Substitutions in a helical minibinder against a bacterial fumarylacetoacetase-like protein

The starting design is a 63-residue minibinder with two helices, and it has no reliably modelled position on its target, a bacterial fumarylacetoacetase-like C-terminal domain-containing protein. All structures here, and all judgements of whether a change strengthens, weakens or preserves binding, are computed rather than measured. Each new design is built on, and compared with, the best so far, called the incumbent.

Target sequence: MKVIAFDRTPDSPLDMPLGADIMPDSAIIKDSKPFFLPPLSDNWDYYICPAFRVSRLGKNIGVRFAPRYIDAVTAAVITRPVDALDLWSDRSAGLLNIYEGAVIIGDWQSLDILSADTRITIGDTSTEAGNAFEQACSLLAATAAIGTIKIGDIIIPCRRHFARNLPLDTRLNCSIDSTPLLTLKIK

Starting binder sequence: NSEEYRFNKGFLRAMIRALRAMKREVEANGGDSPEGKQEIAEIEEELEATQEKLRKVERLERQ

Predicted complex (target, then binder):
């Protein structure tokens, strides 16, 4: 199982994002368990996006078939170690995806909670997410052209910055529209 | 920026290669059947759409 988190600029005219991060299953926090800040960095950035669960094994998947490979949606928080990313070379930066809490995954819900007007909210920050499923389908197809997509893989089609340096003991509720999905807890 | 164009072209080219491989496989394994002909037509539509996306990236890069 792997997480593929894409870095998409909201207004880019291009169909594909700027890049991607691959996180192993050991980097996932679930069930609203606390994110204990690793000593890796003094400064931390936080991003929010819908996340999509792969439900079928496949490779070489056409875009028109991609919706058949996704069965669920949730919210994801992505954390980034600012100081380490500033210092490490591009060749080694992939290791900065392996710490526990690089990605924080909420409770899985039916795709039926999504609409063109869908918003994702964390704390007081709200942003549009109506295109997230379509974006996830396109990125699933792009990923499947390179390798195998497996059951339980997670596609995060974008990331939207919402915070820098959240204080210890922060608790932020996250929802898609009115559906609560996770509580972010900083320890 | 040049990294974004390069990343996009890389993915789109990989998708084109995958679609061509899918088409060859269907052609080799019952491509003359009604089901095979339908699959080939769908692959060709997606291939043309993907090639157009690649042409768009190339146009934007030249600007």
């Amino acid at each position: 199982m792997k997480v593929i988190a894409f870095d998409r600029t909201p207004d880019s005219p291009l169909d594909m994002p700027l890049g991607a991060d691959i996180m192993p299953d050991s980097a996932i926090i679930k069930d609203s368990k606390p994110f204990f800040l690793p000593p890796l960095s003094d400064n931390w950035d936080y991003y929010i996006c819908p996340a999509f669960r792969v439900s079928r094994l496949g490779k070489n998947i056409g875009v028109r078939f991609a919706p058949r490979y996704i069965d669920a949606v949730t919210a994801a928080v992505i954390t980034r170690p600012v100081d380490a990313l500033d210092l490490w070379s591009d060749r080694s930066a992939g290791l900065l995806n392996i710490y526990e809490g690089a990605v924080i995954i909420g409770d899985w819900q039916s795709l039926d909670i999504l609409s063109a007007d869908t918003r994702i909210t964390i704390g007081d920050t709200s942003t549009e997410a109506g295109n997230a499923f379509e974006q996830a389908c396109s990125l699933l197809a792009a990923t499947a052209a390179i390798g195998t997509i497996k059951i339980g893989d997670i596609i995060i089609p974008c990331r939207r910055h919402f915070a820098r340096n959240l204080p210890l003991d922060t608790r932020l509720n996250c929802s898609i529209d009115s559906t609560p999905l996770l509580t972010l807890k900083i320890k | 920026n040049s990294e974004e164009y390069r990343f996009n072209k890389g993915f789109l080219r990989a998708m084109i290669r995958a679609l061509r491989a899918m088409k060859r496989e269907v052609e080799a394994n019952g491509g003359d059947s009604p089901e095979g002909k339908q699959e080939i037509a769908e692959i060709e539509e997606e291939l043309e759409a993907t090639q157009e996306k690649l042409r768009k990236v190339e146009r934007l890069e030249r600007q």

The first design introduces Ala21Ile in the binder's first helix, where the unsettled pose leaves the alanine without assignable contacts. With this substitution, the predicted association with the target improves, and the design becomes the incumbent. Ile21 only grazes the target's Asn60. So light a contact hardly explains the gain, though the larger hydrophobic side chain may help the binder settle into one orientation.

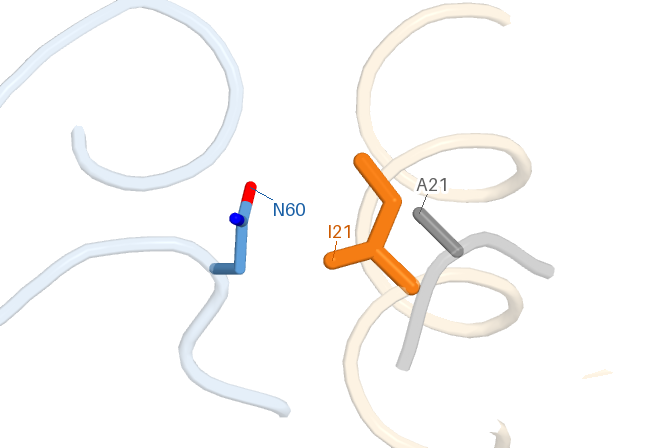
Ala21Ile beside the target's Asn60, with the old side chain in gray, the new one in orange and target residues in blue. In every panel, a dashed line is a polar contact in that particular model; the discussion ignores those that don't recur across predictions.

The next design pairs Glu4Ala with Leu47Ile. The binder's Glu4 hydrogen-bonds to the target's Ser12 and lies against its Leu14 and Leu18, while Leu47, in the second helix, has no persistent target contact. The variant's computed affinity is about the same as the incumbent's, and neither substitution is kept. Ala4 retains only the contact with the target's Leu18, Ile47 stays clear, and the binder's Glu42 gains a backbone hydrogen bond with the target's Arg64. The glutamate at position 4 therefore seems dispensable, unless the changes offset each other.

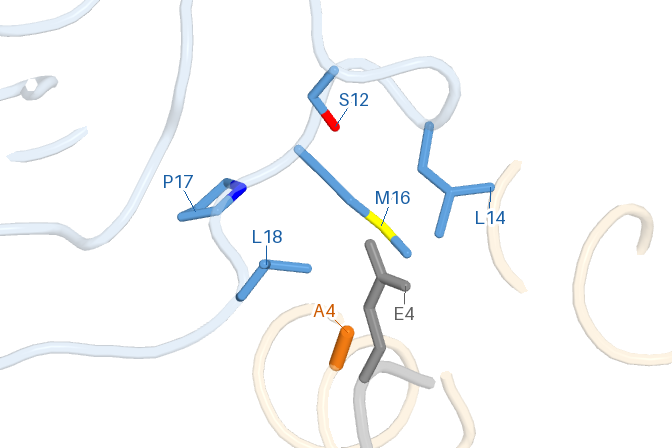
Glu4Ala with the target's Ser12, Leu14, Met16, Pro17 and Leu18.

Tyr5Glu and Leu60Lys alter opposite ends of the binder, where Tyr5 rests on the target's Leu14 and Leu60 on its Pro13. Here the pair sharply lowers predicted binding and is discarded. No dependable pose remains. Both substitutions put a charge against a nonpolar part of the same target loop, and either could be responsible.

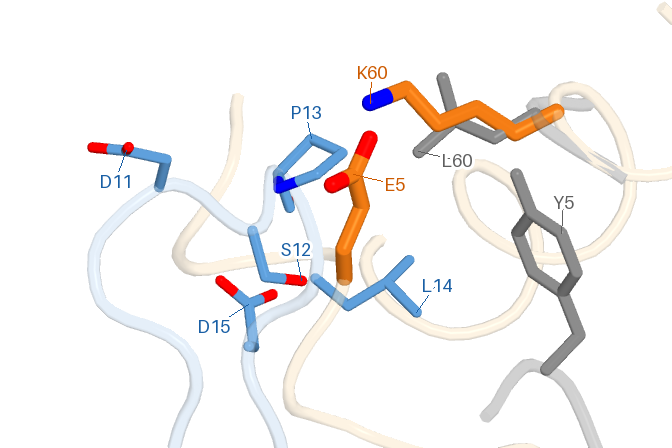
Tyr5Glu and Leu60Lys, laid onto the earlier pose, near the target's Pro13 and Leu14.

Glu39Lys and Glu45Asp both fall in the binder's second helix. Glu39 brushes the target's Phe65, and Glu45 lies along its Arg64 and forms a salt bridge with it. Modelled binding comes out about equal to that of the incumbent, which stands. Asp45 preserves the salt bridge despite its shorter reach, and the binder's Lys39 and Ile43 now meet Phe65. The added packing at Phe65 may balance the packing lost along Arg64.

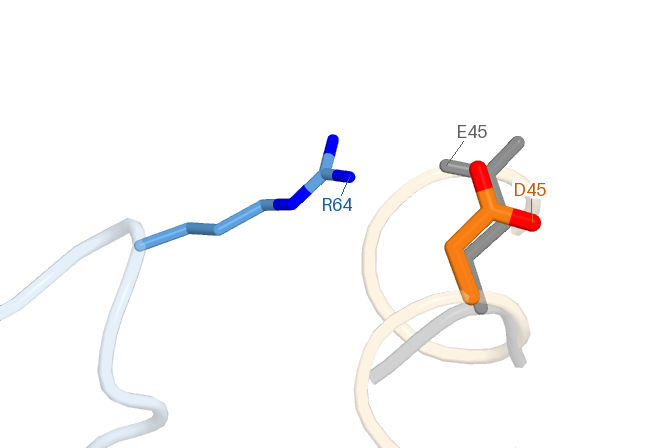
Glu45Asp beside the target's Arg64.

Another design combines Glu39Met, at the same light contact with the target's Phe65, and Ala49Glu, at a binder position with no lasting target contact. Predicted affinity shows a large improvement over the incumbent, and both substitutions are carried forward. Met39 packs against Phe65, as do the binder's Glu42 and Ile43. Glu49 forms a salt bridge with the target's Arg64, against which the binder's Glu46 also settles. A flexible nonpolar side chain suits an aromatic ring and a carboxylate suits an arginine, but their separate contributions are unknown.

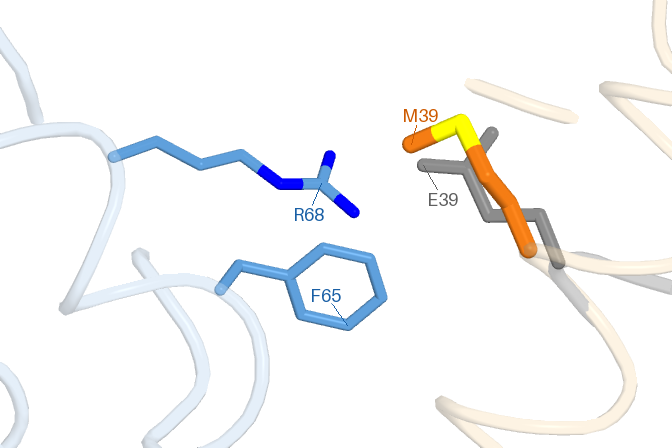
Glu39Met with the target's Phe65 and Arg68.

Ala14Lys and Glu42Lys replace binder residues that touch the target's Ala145 and Phe65, respectively. The computed consequence for complex formation is a large loss, and the pair is rejected. The binder no longer docks with any certainty. Lysine may be too long for the alanine's place, or the reversed charge at position 42 may be repelled by the target's Arg64.

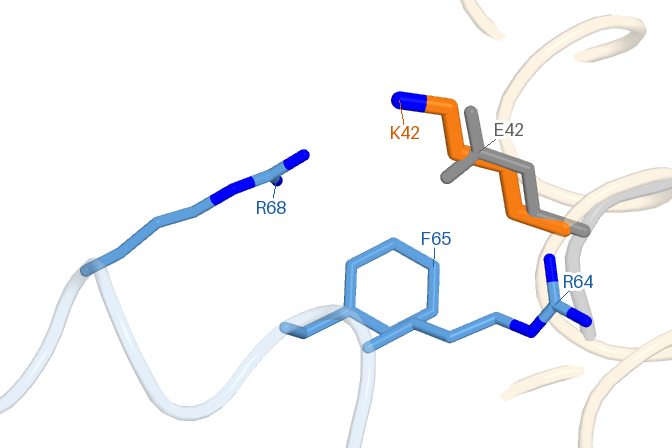
Glu42Lys, laid onto the earlier pose, near the target's Arg64, Phe65 and Arg68.

Glu46Phe is tried with Leu60Ile. The binder's Glu46 lies across the target's Gly62, Val63 and Arg64 and hydrogen-bonds to the backbone of the latter two, while its Leu60 now just reaches the target's Leu14. With these substitutions, the modelled association deteriorates severely, and the incumbent remains. The pose becomes indeterminate. Phenylalanine cannot replace those hydrogen bonds, which makes it the likelier cause, although this design does not isolate it.

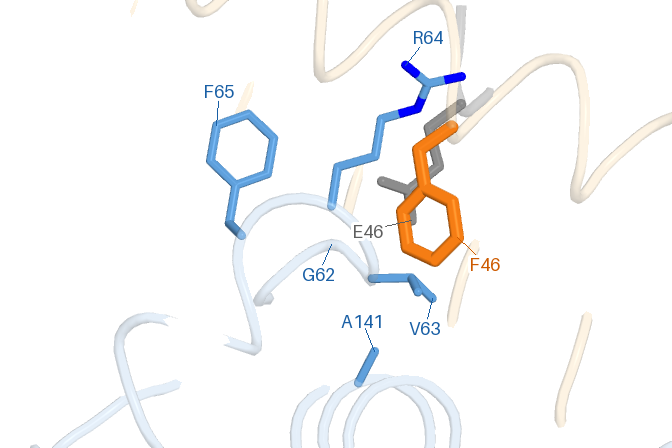
Glu46Phe, laid onto the earlier pose, near the target's Gly62, Val63, Arg64 and Phe65.

Tyr5Glu returns, now with Leu12Tyr. In the binder's first helix, Tyr5 covers the target's Leu14 and Leu12 lightly touches its Met16. The variant's expected affinity is far lower than the incumbent's, and it is set aside. No credible placement emerges. Both designs containing Glu5 fare badly, suggesting that the target's Leu14 needs a nonpolar partner, but each includes a second substitution.

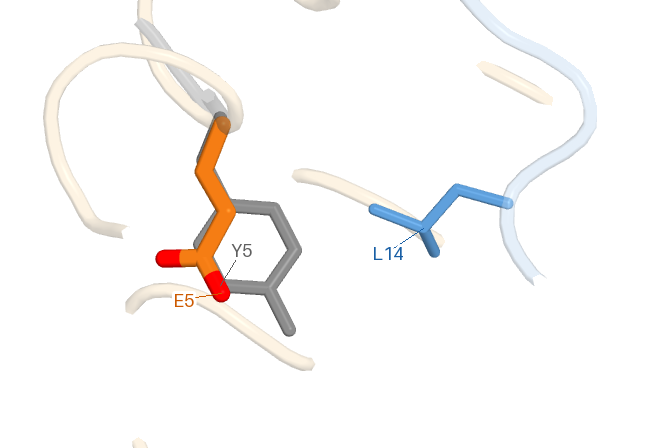
Tyr5Glu, laid onto the earlier pose, beside the target's Leu14.

Ala18Lys alone changes a first-helix residue that sits against the target's Asn60 and Ala145. Here the substitution greatly reduces computed binding and is not retained. The model cannot place the binder with confidence. A methyl group lying against two separate stretches of the target probably leaves little room for a long, charged side chain.

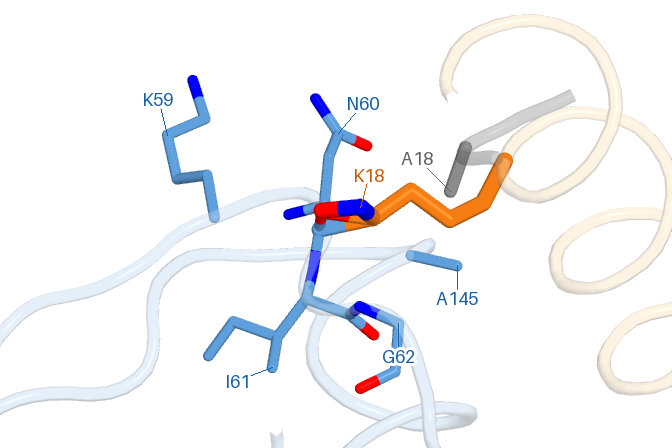
Ala18Lys with the target's Lys59, Asn60, Ile61, Gly62 and Ala145.

Leu12Trp and Ile43Arg alter the binder's marginal contact with the target's Met16 and its packing against Phe65. Predicted binding comes out much weaker than for the incumbent, which is kept. Again there is no settled pose. Tryptophan, like tyrosine before it, may be too bulky at position 12, or arginine may disrupt the nonpolar cover of Phe65 while bringing a like charge near the target's Arg64.

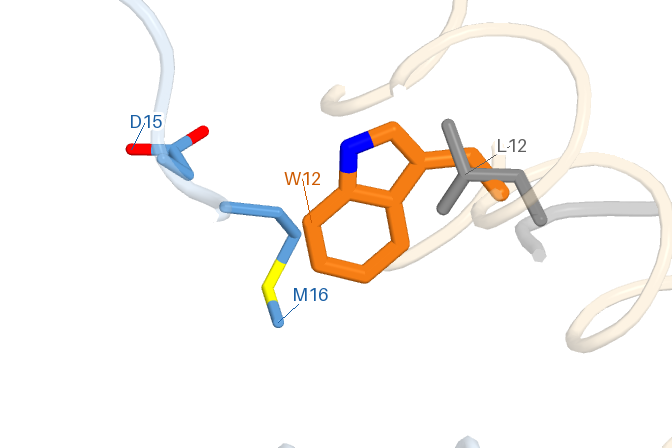
Leu12Trp near the target's Asp15 and Met16.

Asn8Leu and Met15Phe lie in the binder's first helix, where Asn8 contacts the target's Met16 and Met15 its Ala142. Modelled affinity declines steeply from the incumbent, and both are dropped. The binder still docks, but in a shifted pose. Leu8 touches the target's Met16 and Leu18, and Phe15 its Val63, Ala141 and Ala142. Other contacts form, including a salt bridge from the binder's Glu42 to Arg64, but the binder's Tyr5, Ala18 and Glu42 leave the target's Leu14, Asn60 and Phe65, respectively. Added hydrophobic bulk may thus displace the helix from a better fit.

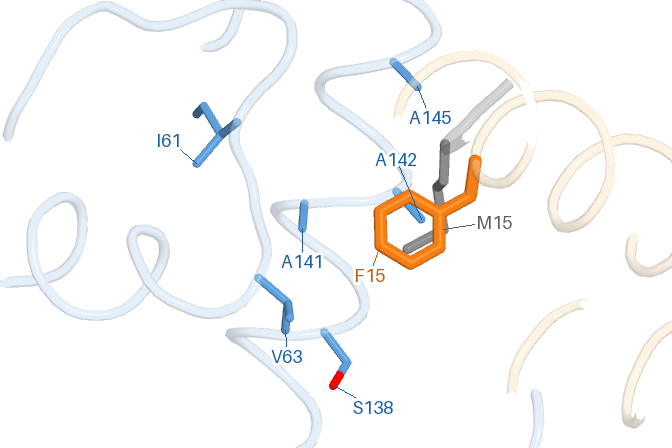
Met15Phe with the target's Val63, Ser138, Ala141, Ala142 and Ala145.

Phe11Leu replaces a first-helix ring that packs against the target's Phe6, Ala142 and Ile146. The predicted effect on complex formation is a gain, and this design becomes the incumbent. Leu11 keeps the contact with Ala142 but exchanges the others for the target's Met16 and Pro17, while the binder's Met15 now reaches the target's Ala141. A smaller side chain that is still hydrophobic plausibly lets the helix sit closer.

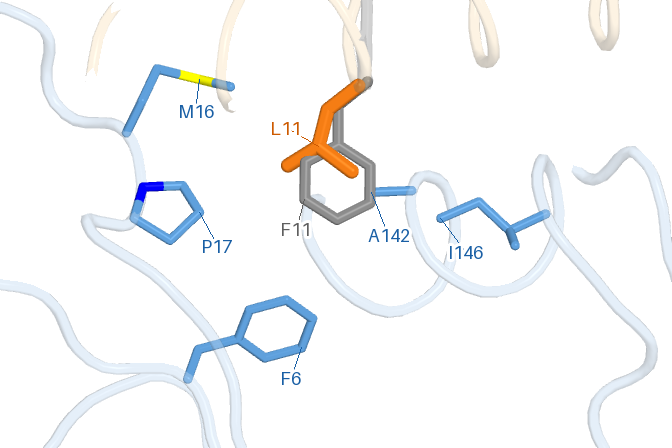
Phe11Leu with the target's Phe6, Met16, Pro17, Ala142 and Ile146.

Asn1Ser is combined with Glu4Ala. The binder's terminal Asn1 makes no steady target contact, and Glu4 still engages the target's Ser12, Leu14 and Leu18. With this pair, the computed association improves, and both pass into the incumbent. Ser1 remains free and Ala4 touches only the target's Leu18. Elsewhere, the binder's Asn8 hydrogen-bonds to the backbone of the target's Met16, Lys53 packs against the target's Asp15, and Lys56 forms a salt bridge with that aspartate, while Glu42 loosens from Phe65. The binder seems to sit better on this target loop, but Glu4Ala brought no gain in its earlier pairing and cannot be credited alone.

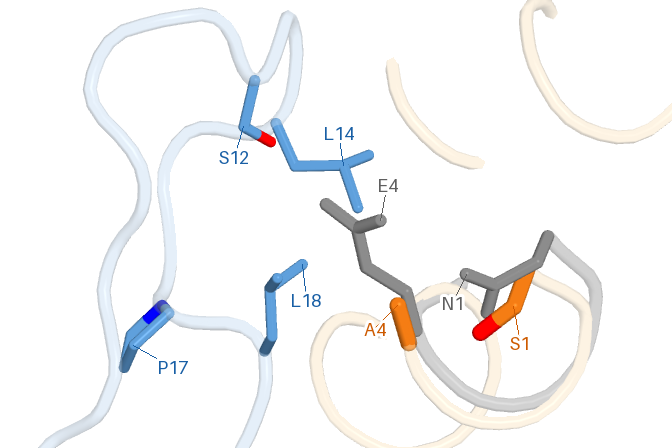
Asn1Ser and Glu4Ala, with the target's Ser12, Leu14, Pro17 and Leu18.

Ala18Gln revisits the binder position that faces the target's Asn60 and Ala145. The variant's predicted affinity is much lower than the incumbent's, so alanine stays. Gln18 keeps both contacts, and the binder's Glu46 gains a salt bridge with Arg64, but its Ile21 leaves the target's Asn60 and its Met22 and Met39 leave Phe65. Since neutral glutamine and charged lysine both fare badly, size is the likely problem, with a longer side chain propping the interface open.

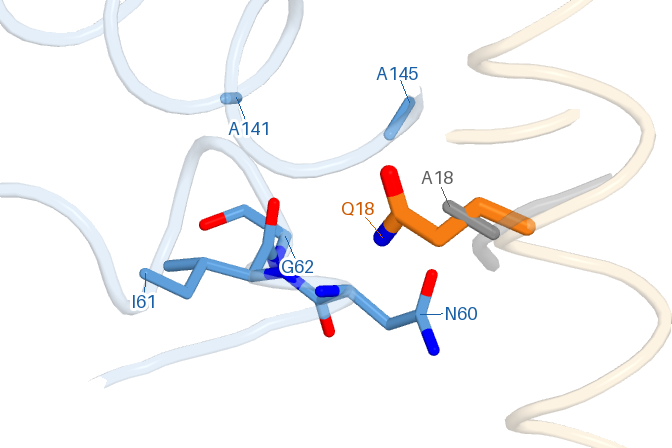
Ala18Gln with the target's Asn60, Ile61, Gly62, Ala141 and Ala145.

Glu46Leu alone replaces the binder glutamate that spans the target's Gly62, Val63 and Arg64 and bonds to their stretch of backbone. Here the substitution markedly lowers modelled binding and is rejected. A defined pose is lost, as it was with phenylalanine. Backbone amides at the start of a helix commonly need a hydrogen-bond acceptor, which probably explains why neither nonpolar residue can stand in for the carboxylate.

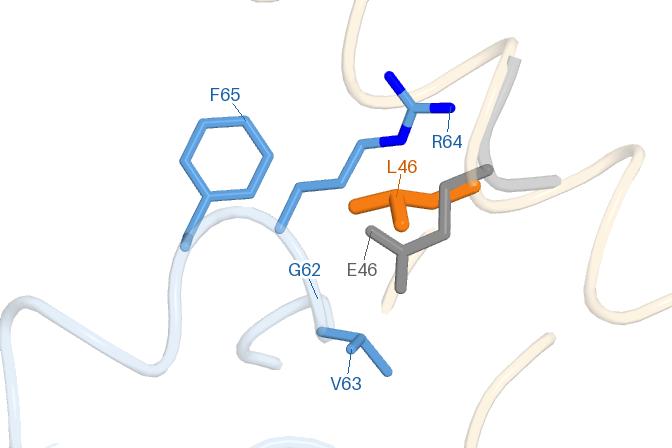
Glu46Leu, laid onto the earlier pose, near the target's Gly62, Val63, Arg64 and Phe65.

Leu11Asn and Leu19Met change two binder leucines, the first packed against the target's Met16 and Ala142, the second skimming its Gly62. Computed binding comes out far weaker than for the incumbent, and neither is adopted. The binder finds no reliable position. A polar amide probably suits the nonpolar surroundings of position 11 less well than leucine or phenylalanine, though Met19 may contribute.

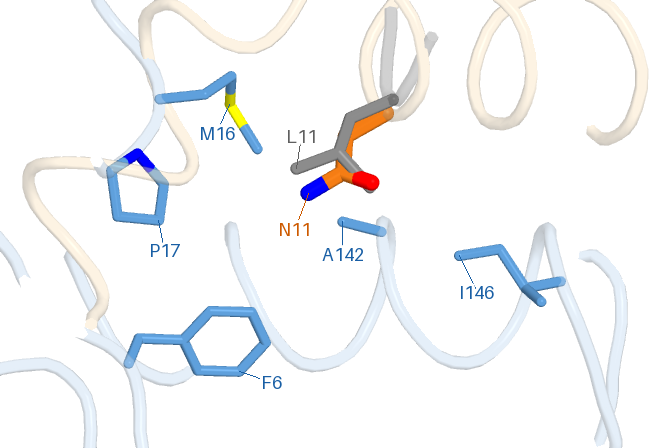
Leu11Asn, laid onto the earlier pose, near the target's Met16, Pro17, Ala142 and Ile146.

Phe7Arg is paired with Glu45Gln. The binder's Phe7 lies over the target's Pro17, Leu18 and Gly19, and Glu45 holds its salt bridge with the target's Arg64. Expected affinity falls far below that of the incumbent, which stands. The placement becomes uncertain. Arginine gives up an aromatic face, and glutamine, unlike the aspartate tried earlier, gives up the negative charge, so either could account for the loss.

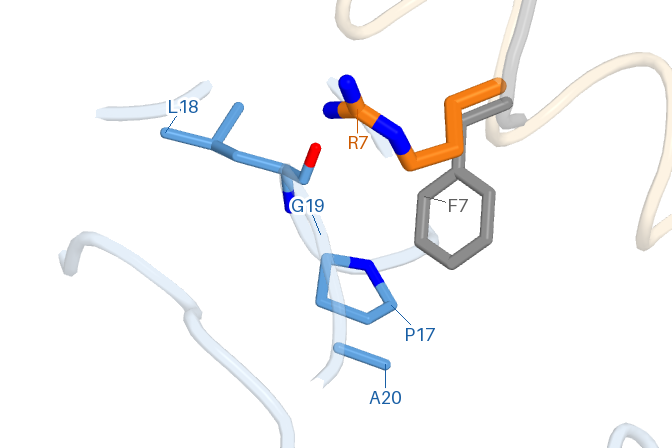
Phe7Arg, laid onto the earlier pose, near the target's Pro17, Leu18, Gly19 and Ala20.

Glu42Gln and Lys53Arg both lie in the binder's second helix, where Glu42 grazes the target's Arg64 and Phe65 and Lys53 rests against its Asp15. The predicted consequence for complex formation is a heavy loss, and the pair is discarded. No trustworthy pose is obtained. The contacts do not readily explain so large an effect from conservative substitutions, although both designs that remove the negative charge at position 42 do poorly.

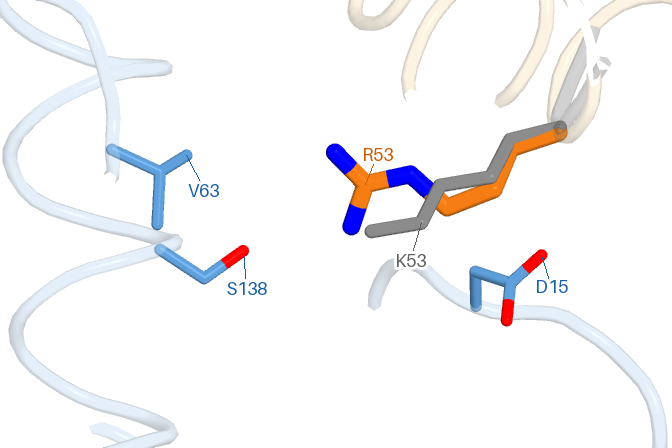
Lys53Arg, laid onto the earlier pose, near the target's Asp15, Val63 and Ser138.

The best design overall carries Asn1Ser, Glu4Ala, Phe11Leu, Ala21Ile, Glu39Met and Ala49Glu. It is predicted to bind far better than the starting design, and its interface is modelled with confidence.

Final binder sequence: SSEAYRFNKGLLRAMIRALRIMKREVEANGGDSPEGKQMIAEIEEELEETQEKLRKVERLERQ

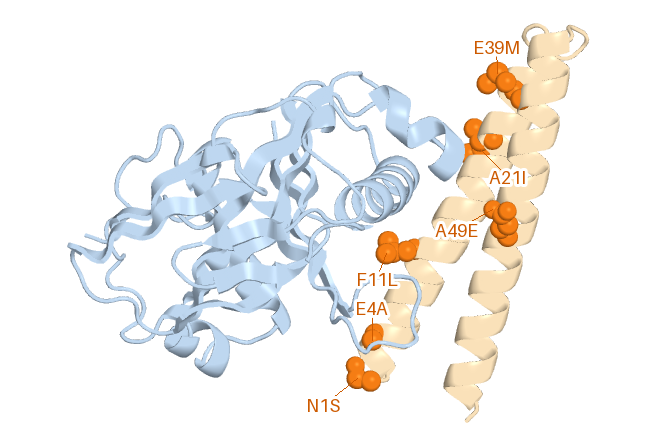
The whole final complex, with the target in pale blue, the binder in pale orange and the side chains that differ from the start as orange spheres.

Along the binder's first helix, the predictions favor a close, largely nonpolar fit. Tyr5 and Phe7 lay aromatic rings on the target's stretch from Leu14 to Gly19, and Asn8 hydrogen-bonds to its backbone. Medium-sized hydrophobic side chains at binder positions 11, 12 and 15 cover the target's Met16, Ala141 and Ala142. Position 18 needs to stay small against the target's Asn60 and Ala145, with Ile21 also resting on Asn60.

Elsewhere, the predictions favor nonpolar cover for the target's Phe65, supplied by the binder's Met22, Met39 and Ile43, and acids at positions 45 and 49 for its Arg64. The binder's Glu46, bonded to the backbone of the target's Val63 and Arg64, is the best-supported polar requirement, and its Lys53 and Lys56 complement the target's Asp15. The clearest things to avoid are a long side chain at binder position 18 and a nonpolar one at 46. On the weaker evidence of paired substitutions, the predictions also disfavor charged or polar groups on the nonpolar patches, aromatic bulk at positions 12 and 15, and the removal of negative charge near the target's Arg64.